# Mutating a nanobody against a PadR-family transcription regulator

The target was a transcription regulator PadR N-terminal domain-containing protein from the Parcubacteria group, possibly represented by just one domain. Its site combined a helical face with neighbouring strands.

Target sequence: MNNDHTPLTPAVFHILLALSSEERHGYDIMKQVAKDSNNSVTMGPGTLYGSIKRMIDSGLITEVGTKLGENNKERIYYRLTAKGRKQLGAEINRYSAVVKMVKKSAPQFS

Starting binder, a 114-residue nanobody (VHH): DVQLQESGGGLVQAGGSLRLSCAASGSILSLPIVGWWRQAPGKEREFVARIFLSETTDLADSVKGRFTISIDSAENTLALQMNRLKPEDTAVYYCFALDWDAYWGQGTQVTVSS

Residues are numbered sequentially along each chain, without an antibody scheme. The target's helices contributed Tyr27, Met30, Pro45, Gly46, Tyr49 and Lys53, among others, while its strands presented Thr66 and Ile76 amid the charged Glu63, Lys73, Glu74 and Arg75. All structures and binding outcomes here were computed, not measured. Each mutant was made from the running best, initially the starting design, and its mutations were carried forward only where stated.

## 1. Mutant F52L, S54R

In the binder's CDR2, F52L replaced a ring resting against target Lys53, and S54R put arginine at a position with no stable contact. After these mutations, the binder was predicted to show a large loss in affinity relative to the running best. It could not be placed reliably on the target, so contacts offered no explanation.

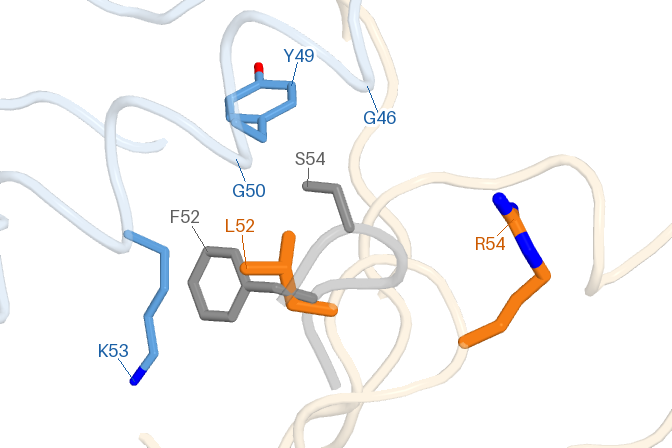
F52L and S54R near target Gly46, Tyr49, Gly50 and Lys53, with old side chains gray, new ones orange and target residues blue. Dashes in these pictures mark polar contacts in a single prediction; a bond that most other predictions lack is treated as absent in the text.

## 2. Mutant L98I

L98I altered a CDR3 leucine lying against target Tyr49 and Ile76. In this mutant, predicted binding diminished. Isoleucine kept both partners, but binder Asp99 lost its backbone hydrogen bond to target Tyr49, and binder Phe96 and Ala102 left target Ile76 and Glu74, respectively. Branching closer to the backbone may have distorted the loop.

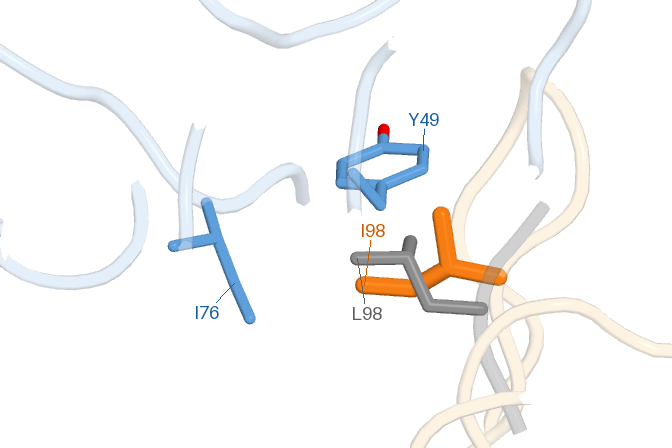
L98I beside target Tyr49 and Ile76.

## 3. Mutant S54A, D58S

S54A changed a CDR2 serine without a regular partner, and D58S removed an aspartate that grazed target Lys53. The changes seemed to hurt modelled binding. Neither new residue held a contact, although binder Leu53 and Thr56 now met target Gly46 and Lys53, respectively. Losing a negative charge near the lysine was a plausible cause, though not an isolated one.

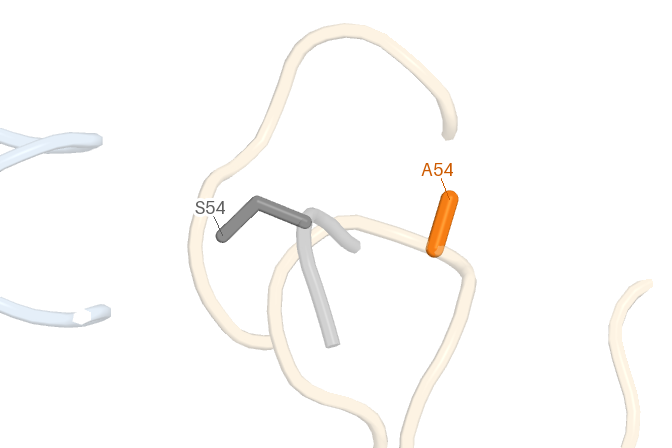
S54A, with the old binder laid onto the new pose and no target residue close enough to draw.

## 4. Mutant T56V

T56V exchanged a hydroxyl for a methyl on a CDR2 residue that brushed target Lys53. The predicted affinity trailed that of the running best. Valine made fuller contact with the lysine, but a polar group may have been better suited to this charged neighbourhood.

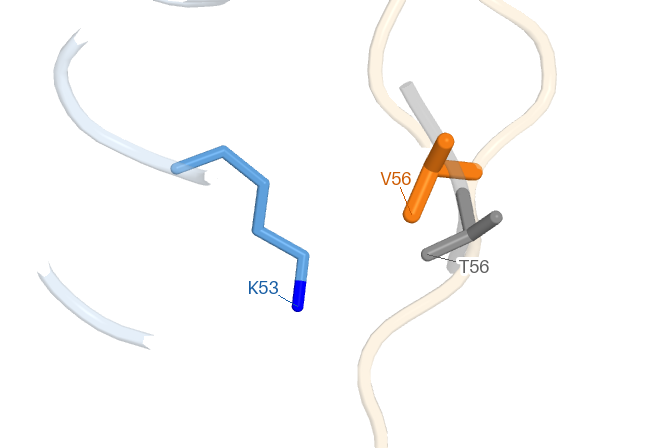
T56V beside target Lys53.

## 5. Mutant I33L

I33L moved the branch point of a CDR1 side chain that leaned on target Tyr49. The prediction: a worse binder. No dependable pose emerged, leaving it a conjecture that isoleucine's shape fitted the tyrosine or supported the loop better.

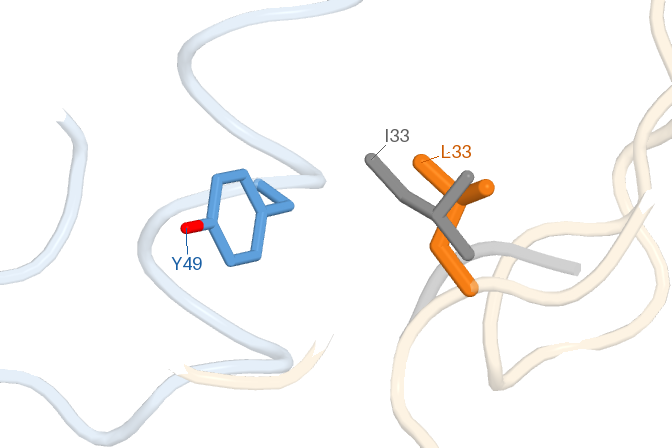
I33L beside target Tyr49.

## 6. Mutant F52L, S54T

F52L again removed the binder's ring from target Lys53, while S54T enlarged the unengaged serine. Afterwards, the binder showed a large loss in computed affinity, and its placement was uncertain. Two different substitutions at position 54 had now fared alike alongside F52L, suggesting that the missing ring mattered, although F52L was never tested alone.

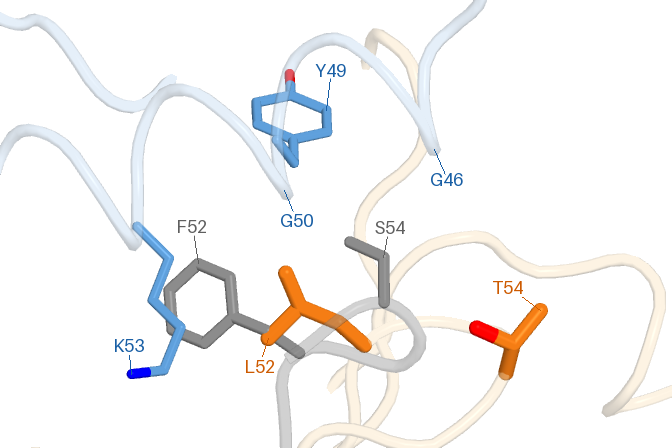
F52L and S54T near target Gly46, Tyr49, Gly50 and Lys53.

## 7. Mutant W100I

W100I replaced a CDR3 tryptophan nestled among target Gly26, Tyr27, Met30, Gly44, Pro45, Leu48 and Tyr49, with a backbone hydrogen bond to target Arg75. Modelled binding was diminished. Isoleucine reached only Tyr27 and Pro45, the hydrogen bond disappeared, and the binder shifted, gaining framework contacts with the target's strands. The smaller side chain probably could not fill the space among the helices.

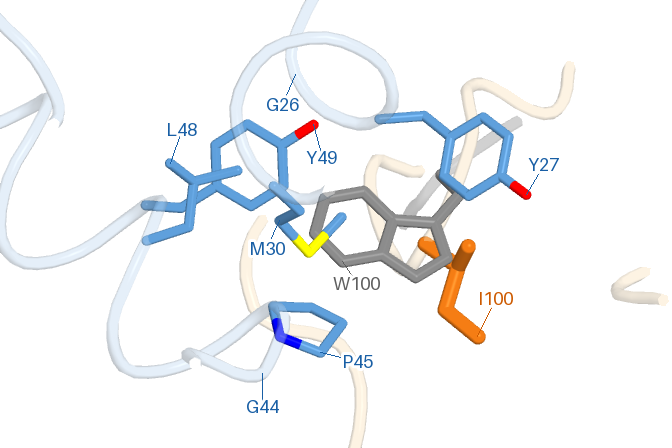
W100I among target Gly26, Tyr27, Met30, Gly44, Pro45, Leu48 and Tyr49.

## 8. Mutant F52W, E55Q

F52W enlarged the CDR2 ring on target Lys53, and E55Q neutralized a glutamate with no lasting contact. The pair seemed to help predicted binding, and this mutant became the running best. Binder Trp52 spanned target Tyr49 and Lys53, while binder Trp100 gave up Tyr49 and binder Ala102 eased away from target Glu74. The broader ring was the likelier contributor, since the new glutamine remained unengaged, but a charge effect could not be excluded.

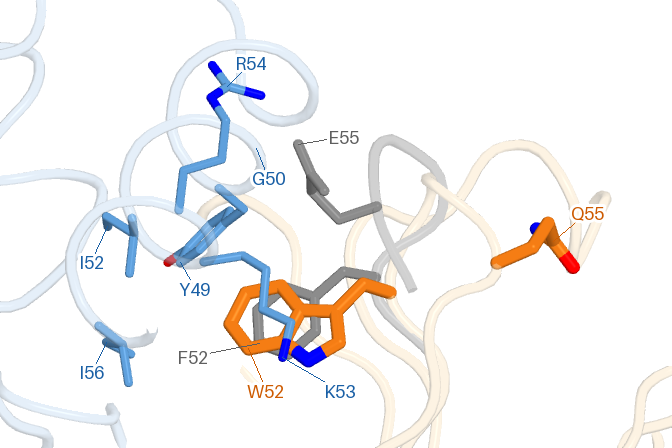
F52W and E55Q near target Tyr49, Ile52, Lys53 and Ile56.

## 9. Mutant I33V, A102R

I33V shortened the CDR1 residue on target Tyr49, and A102R extended a CDR3 alanine that scarcely reached target Glu74. The expected affinity fell short of that of the running best. Binder Arg102 met target Ile76 and formed a salt bridge with Glu74, but binder Arg45 lost its own bridge to that glutamate, and Val33 only skimmed the tyrosine. The mutant may simply have traded salt bridges while giving up packing.

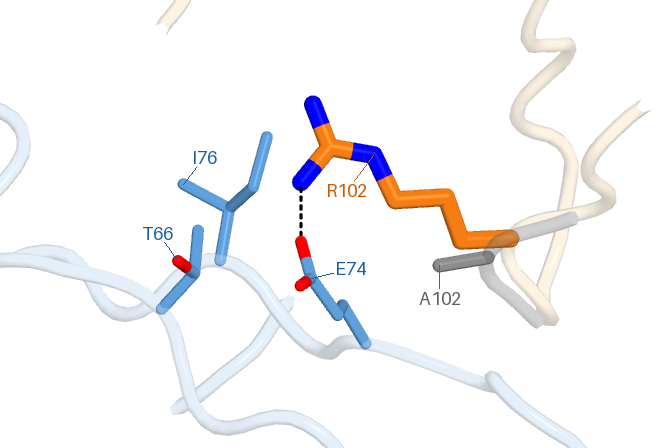
A102R beside target Thr66, Glu74 and Ile76.

## 10. Mutant W52F, T56I

W52F restored phenylalanine where the binder's tryptophan covered target Tyr49 and Lys53, and T56I replaced a threonine now resting on that lysine. The computed result was a worse binder. Both new residues touched Lys53, but the ring no longer reached Tyr49, and binder Asp58 lost a salt bridge to the lysine. The smaller ring, the nonpolar bulk beside a charge pair, or both could have been responsible.

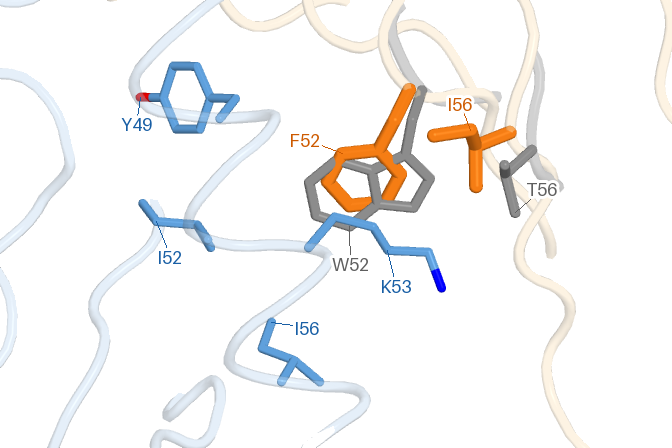
W52F and T56I near target Tyr49, Ile52, Lys53 and Ile56.

## 11. Mutant A102L

A102L enlarged the CDR3 alanine at the fringe of target Glu74. After this mutation, the binder showed a predicted gain in affinity and became the running best, carrying F52W, E55Q and A102L. Leucine settled against Glu74, although binder Phe96 left target Ile76. It probably covered more of the strand while, unlike arginine, sparing the salt bridge from binder Arg45.

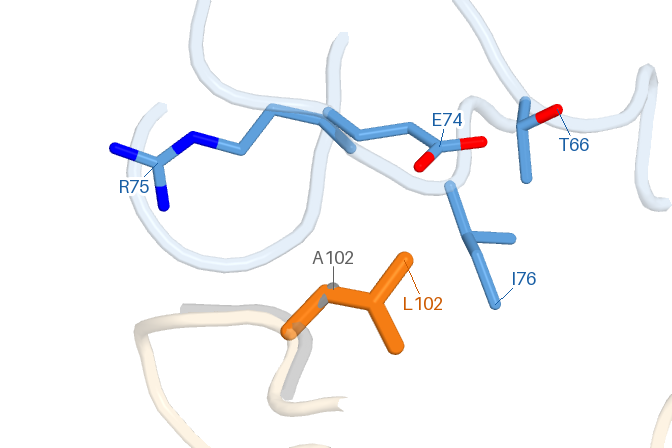
A102L beside target Thr66, Glu74, Arg75 and Ile76.

## 12. Mutant L98Y, L102S

L98Y and L102S replaced two CDR3 leucines, the first against target Tyr49 and Ile76, the second against target Glu74. Predicted target binding weakened. Binder Tyr98 kept its partners, added target Arg75 and hydrogen-bonded to the backbone of Ile76, while binder Ser102 bonded to that of Glu74. However, binder Trp104 lost its hold on Glu74. The new bonds, which must compete with water, apparently did not repay the lost interactions.

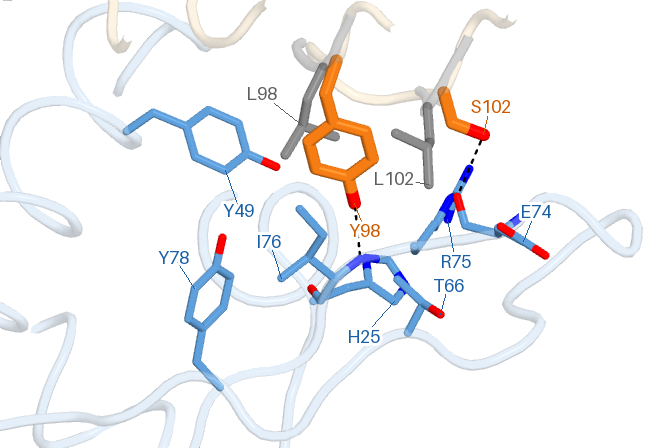
L98Y and L102S near target Tyr49, Glu74, Arg75 and Ile76.

## 13. Mutant T56P, L98P

T56P replaced the CDR2 threonine, then lightly touching target Lys53, and L98P replaced the CDR3 leucine on target Tyr49 and Ile76. These changes seemed to hurt modelled binding severely. Neither proline held a contact, and binder Asp99 lost both target Pro45 and its backbone bond to Tyr49. Proline restricts the backbone and lacks an amide hydrogen, so either loop may have been deformed.

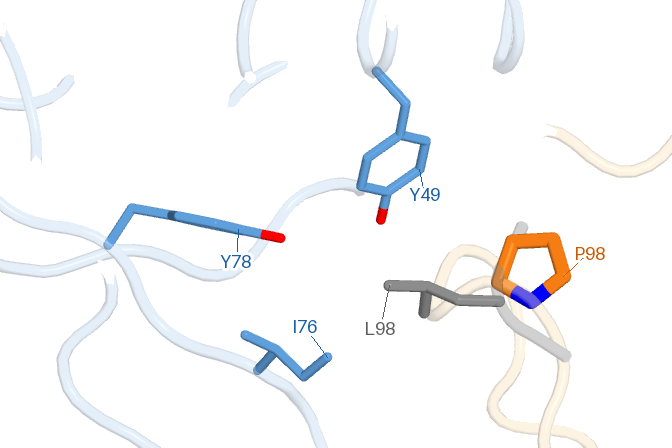
L98P near target Tyr49, Ile76 and Tyr78.

## 14. Mutant W100M

W100M put a flexible chain in place of the CDR3 indole lodged among the target's helices. The affinity it conferred was predicted to trail that of the running best. Methionine retained target Tyr27, Met30, Pro45 and the backbone bond to Arg75, but lost Gly26, Gly44 and Leu48. As with isoleucine, the likely deficit was the broad, flat surface of tryptophan.

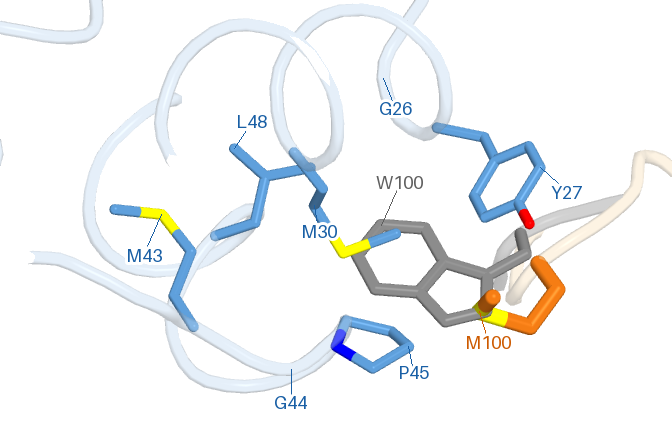
W100M among target Gly26, Tyr27, Met30, Gly44, Pro45 and Leu48.

## 15. Mutant R50H, D99N

R50H replaced the CDR2 arginine paired with target Glu63, and D99N neutralized the CDR3 aspartate that touched target Pro45 and made a backbone bond to Tyr49. The prediction: a far worse binder. Histidine found no stable partner, asparagine kept only Pro45, and binder Trp100 lost its backbone bond to target Arg75. The broken salt bridge was a likely contributor, histidine being shorter and mostly uncharged, but the mutations were not separated.

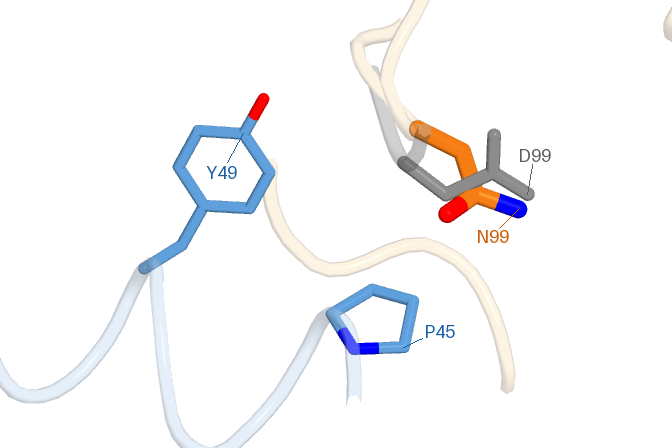
D99N beside target Pro45 and Tyr49.

## 16. Mutant W52N, D99L

W52N removed the binder's indole from target Tyr49, Ile52 and Lys53, and D99L replaced the aspartate engaging target Pro45 and Tyr49. After both, the binder showed a large drop in expected affinity. Leucine preserved the aspartate's contacts, whereas asparagine merely grazed Lys53. Binder Trp100 also lost its bond to target Arg75, and binder Asp101 its salt bridge to target Lys73. This again suggested a need for a ring at position 52, without clearing D99L.

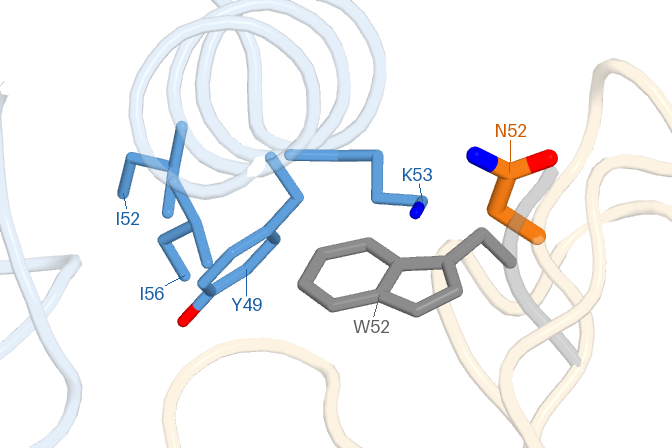
W52N near target Tyr49, Ile52, Lys53 and Ile56.

## 17. Mutant W52Y

W52Y substituted another aromatic for the tryptophan on target Tyr49, Ile52 and Lys53. Predicted binding was roughly preserved, and the running best kept tryptophan. Tyrosine missed Ile52 but still spanned Tyr49 and Lys53, which suggested that bridging those two was the main role of this position.

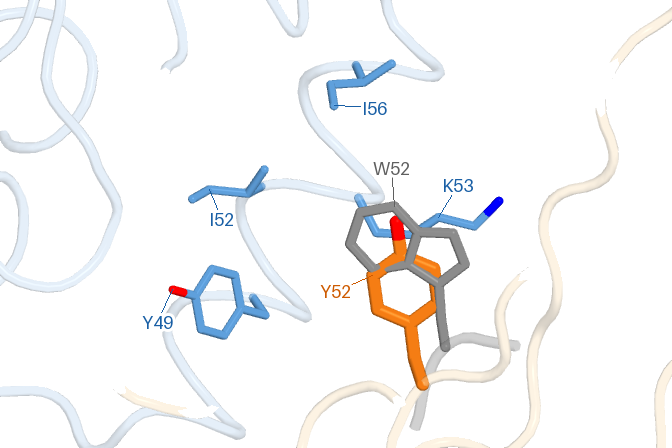
W52Y near target Tyr49, Ile52, Lys53 and Ile56.

## 18. Mutant L53N, D99N

L53N replaced a CDR2 leucine lying on target Gly46, and D99N altered the aspartate that touched target Pro45 and bonded to Tyr49. Together they seemed to help computed binding, and both were kept. Binder Asn53 stayed against Gly46 and hydrogen-bonded to its backbone, and binder Asp1 gained a salt bridge to target Lys73. Binder Asn99 only brushed Pro45, and the backbone bonds to target Tyr49 and Arg75 were lost. Glycine leaves its backbone accessible, so an amide plausibly suited it, although neither mutation could be credited alone.

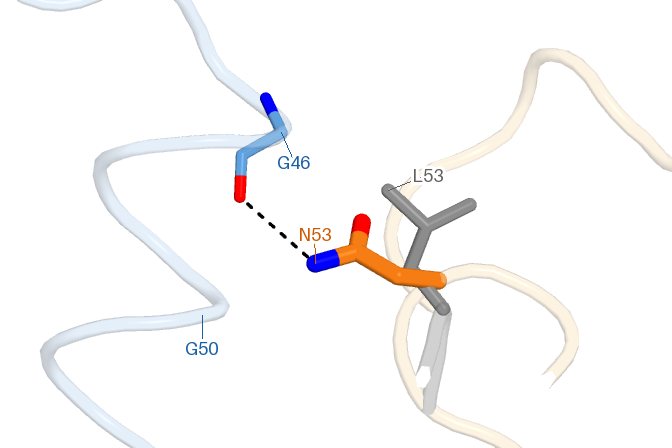
L53N beside target Gly46 and Gly50.

## The final design and what the target favored

The best design overall was mutant 18, carrying F52W, L53N, E55Q, D99N and A102L. It was predicted to bind far better than the starting design, with a confidently modelled interface.

Final sequence: DVQLQESGGGLVQAGGSLRLSCAASGSILSLPIVGWWRQAPGKEREFVARIWNSQTTDLADSVKGRFTISIDSAENTLALQMNRLKPEDTAVYYCFALNWDLYWGQGTQVTVSS

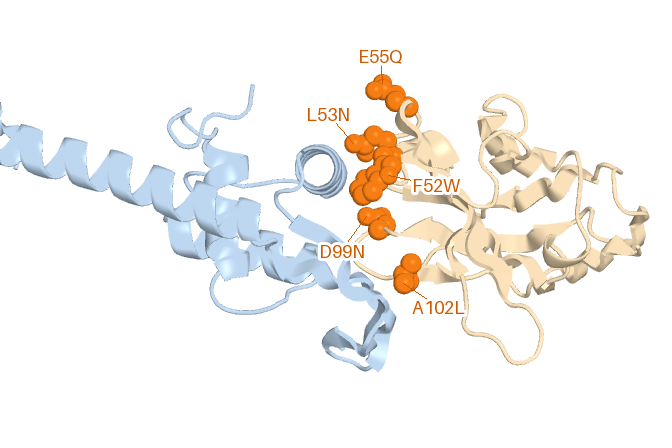
The final complex, with the target pale blue, the binder pale orange and side chains that differ from the start as orange spheres.

On the helical face, the predictions favored two large aromatics: tryptophan at binder position 100, against target Tyr27, Met30 and Pro45, and tryptophan or tyrosine at position 52, across target Tyr49 and Lys53. Binder Pro32, Ile33 and Leu98 completed the nonpolar cover of Tyr49, and the best design offered an asparagine at position 53 to the backbone of target Gly46. Along the strands, leucine was preferred at binder position 102, where it finally touched target Thr66, Glu74, Arg75 and Ile76.

Complementary charges surrounded this packing. Binder Arg45 and Arg50 paired with target Glu74 and Glu63, respectively, binder Asp58 with target Lys53, and binder Asp101 with target Lys73 and Arg75.

The predictions disfavored smaller side chains at binder position 100, altered branching at 33 or 98, and valine in place of threonine at 56. On the weaker evidence of paired mutations, they also argued against a nonaromatic residue at 52, prolines at 56 and 98, and removing the charges at 50 or 58.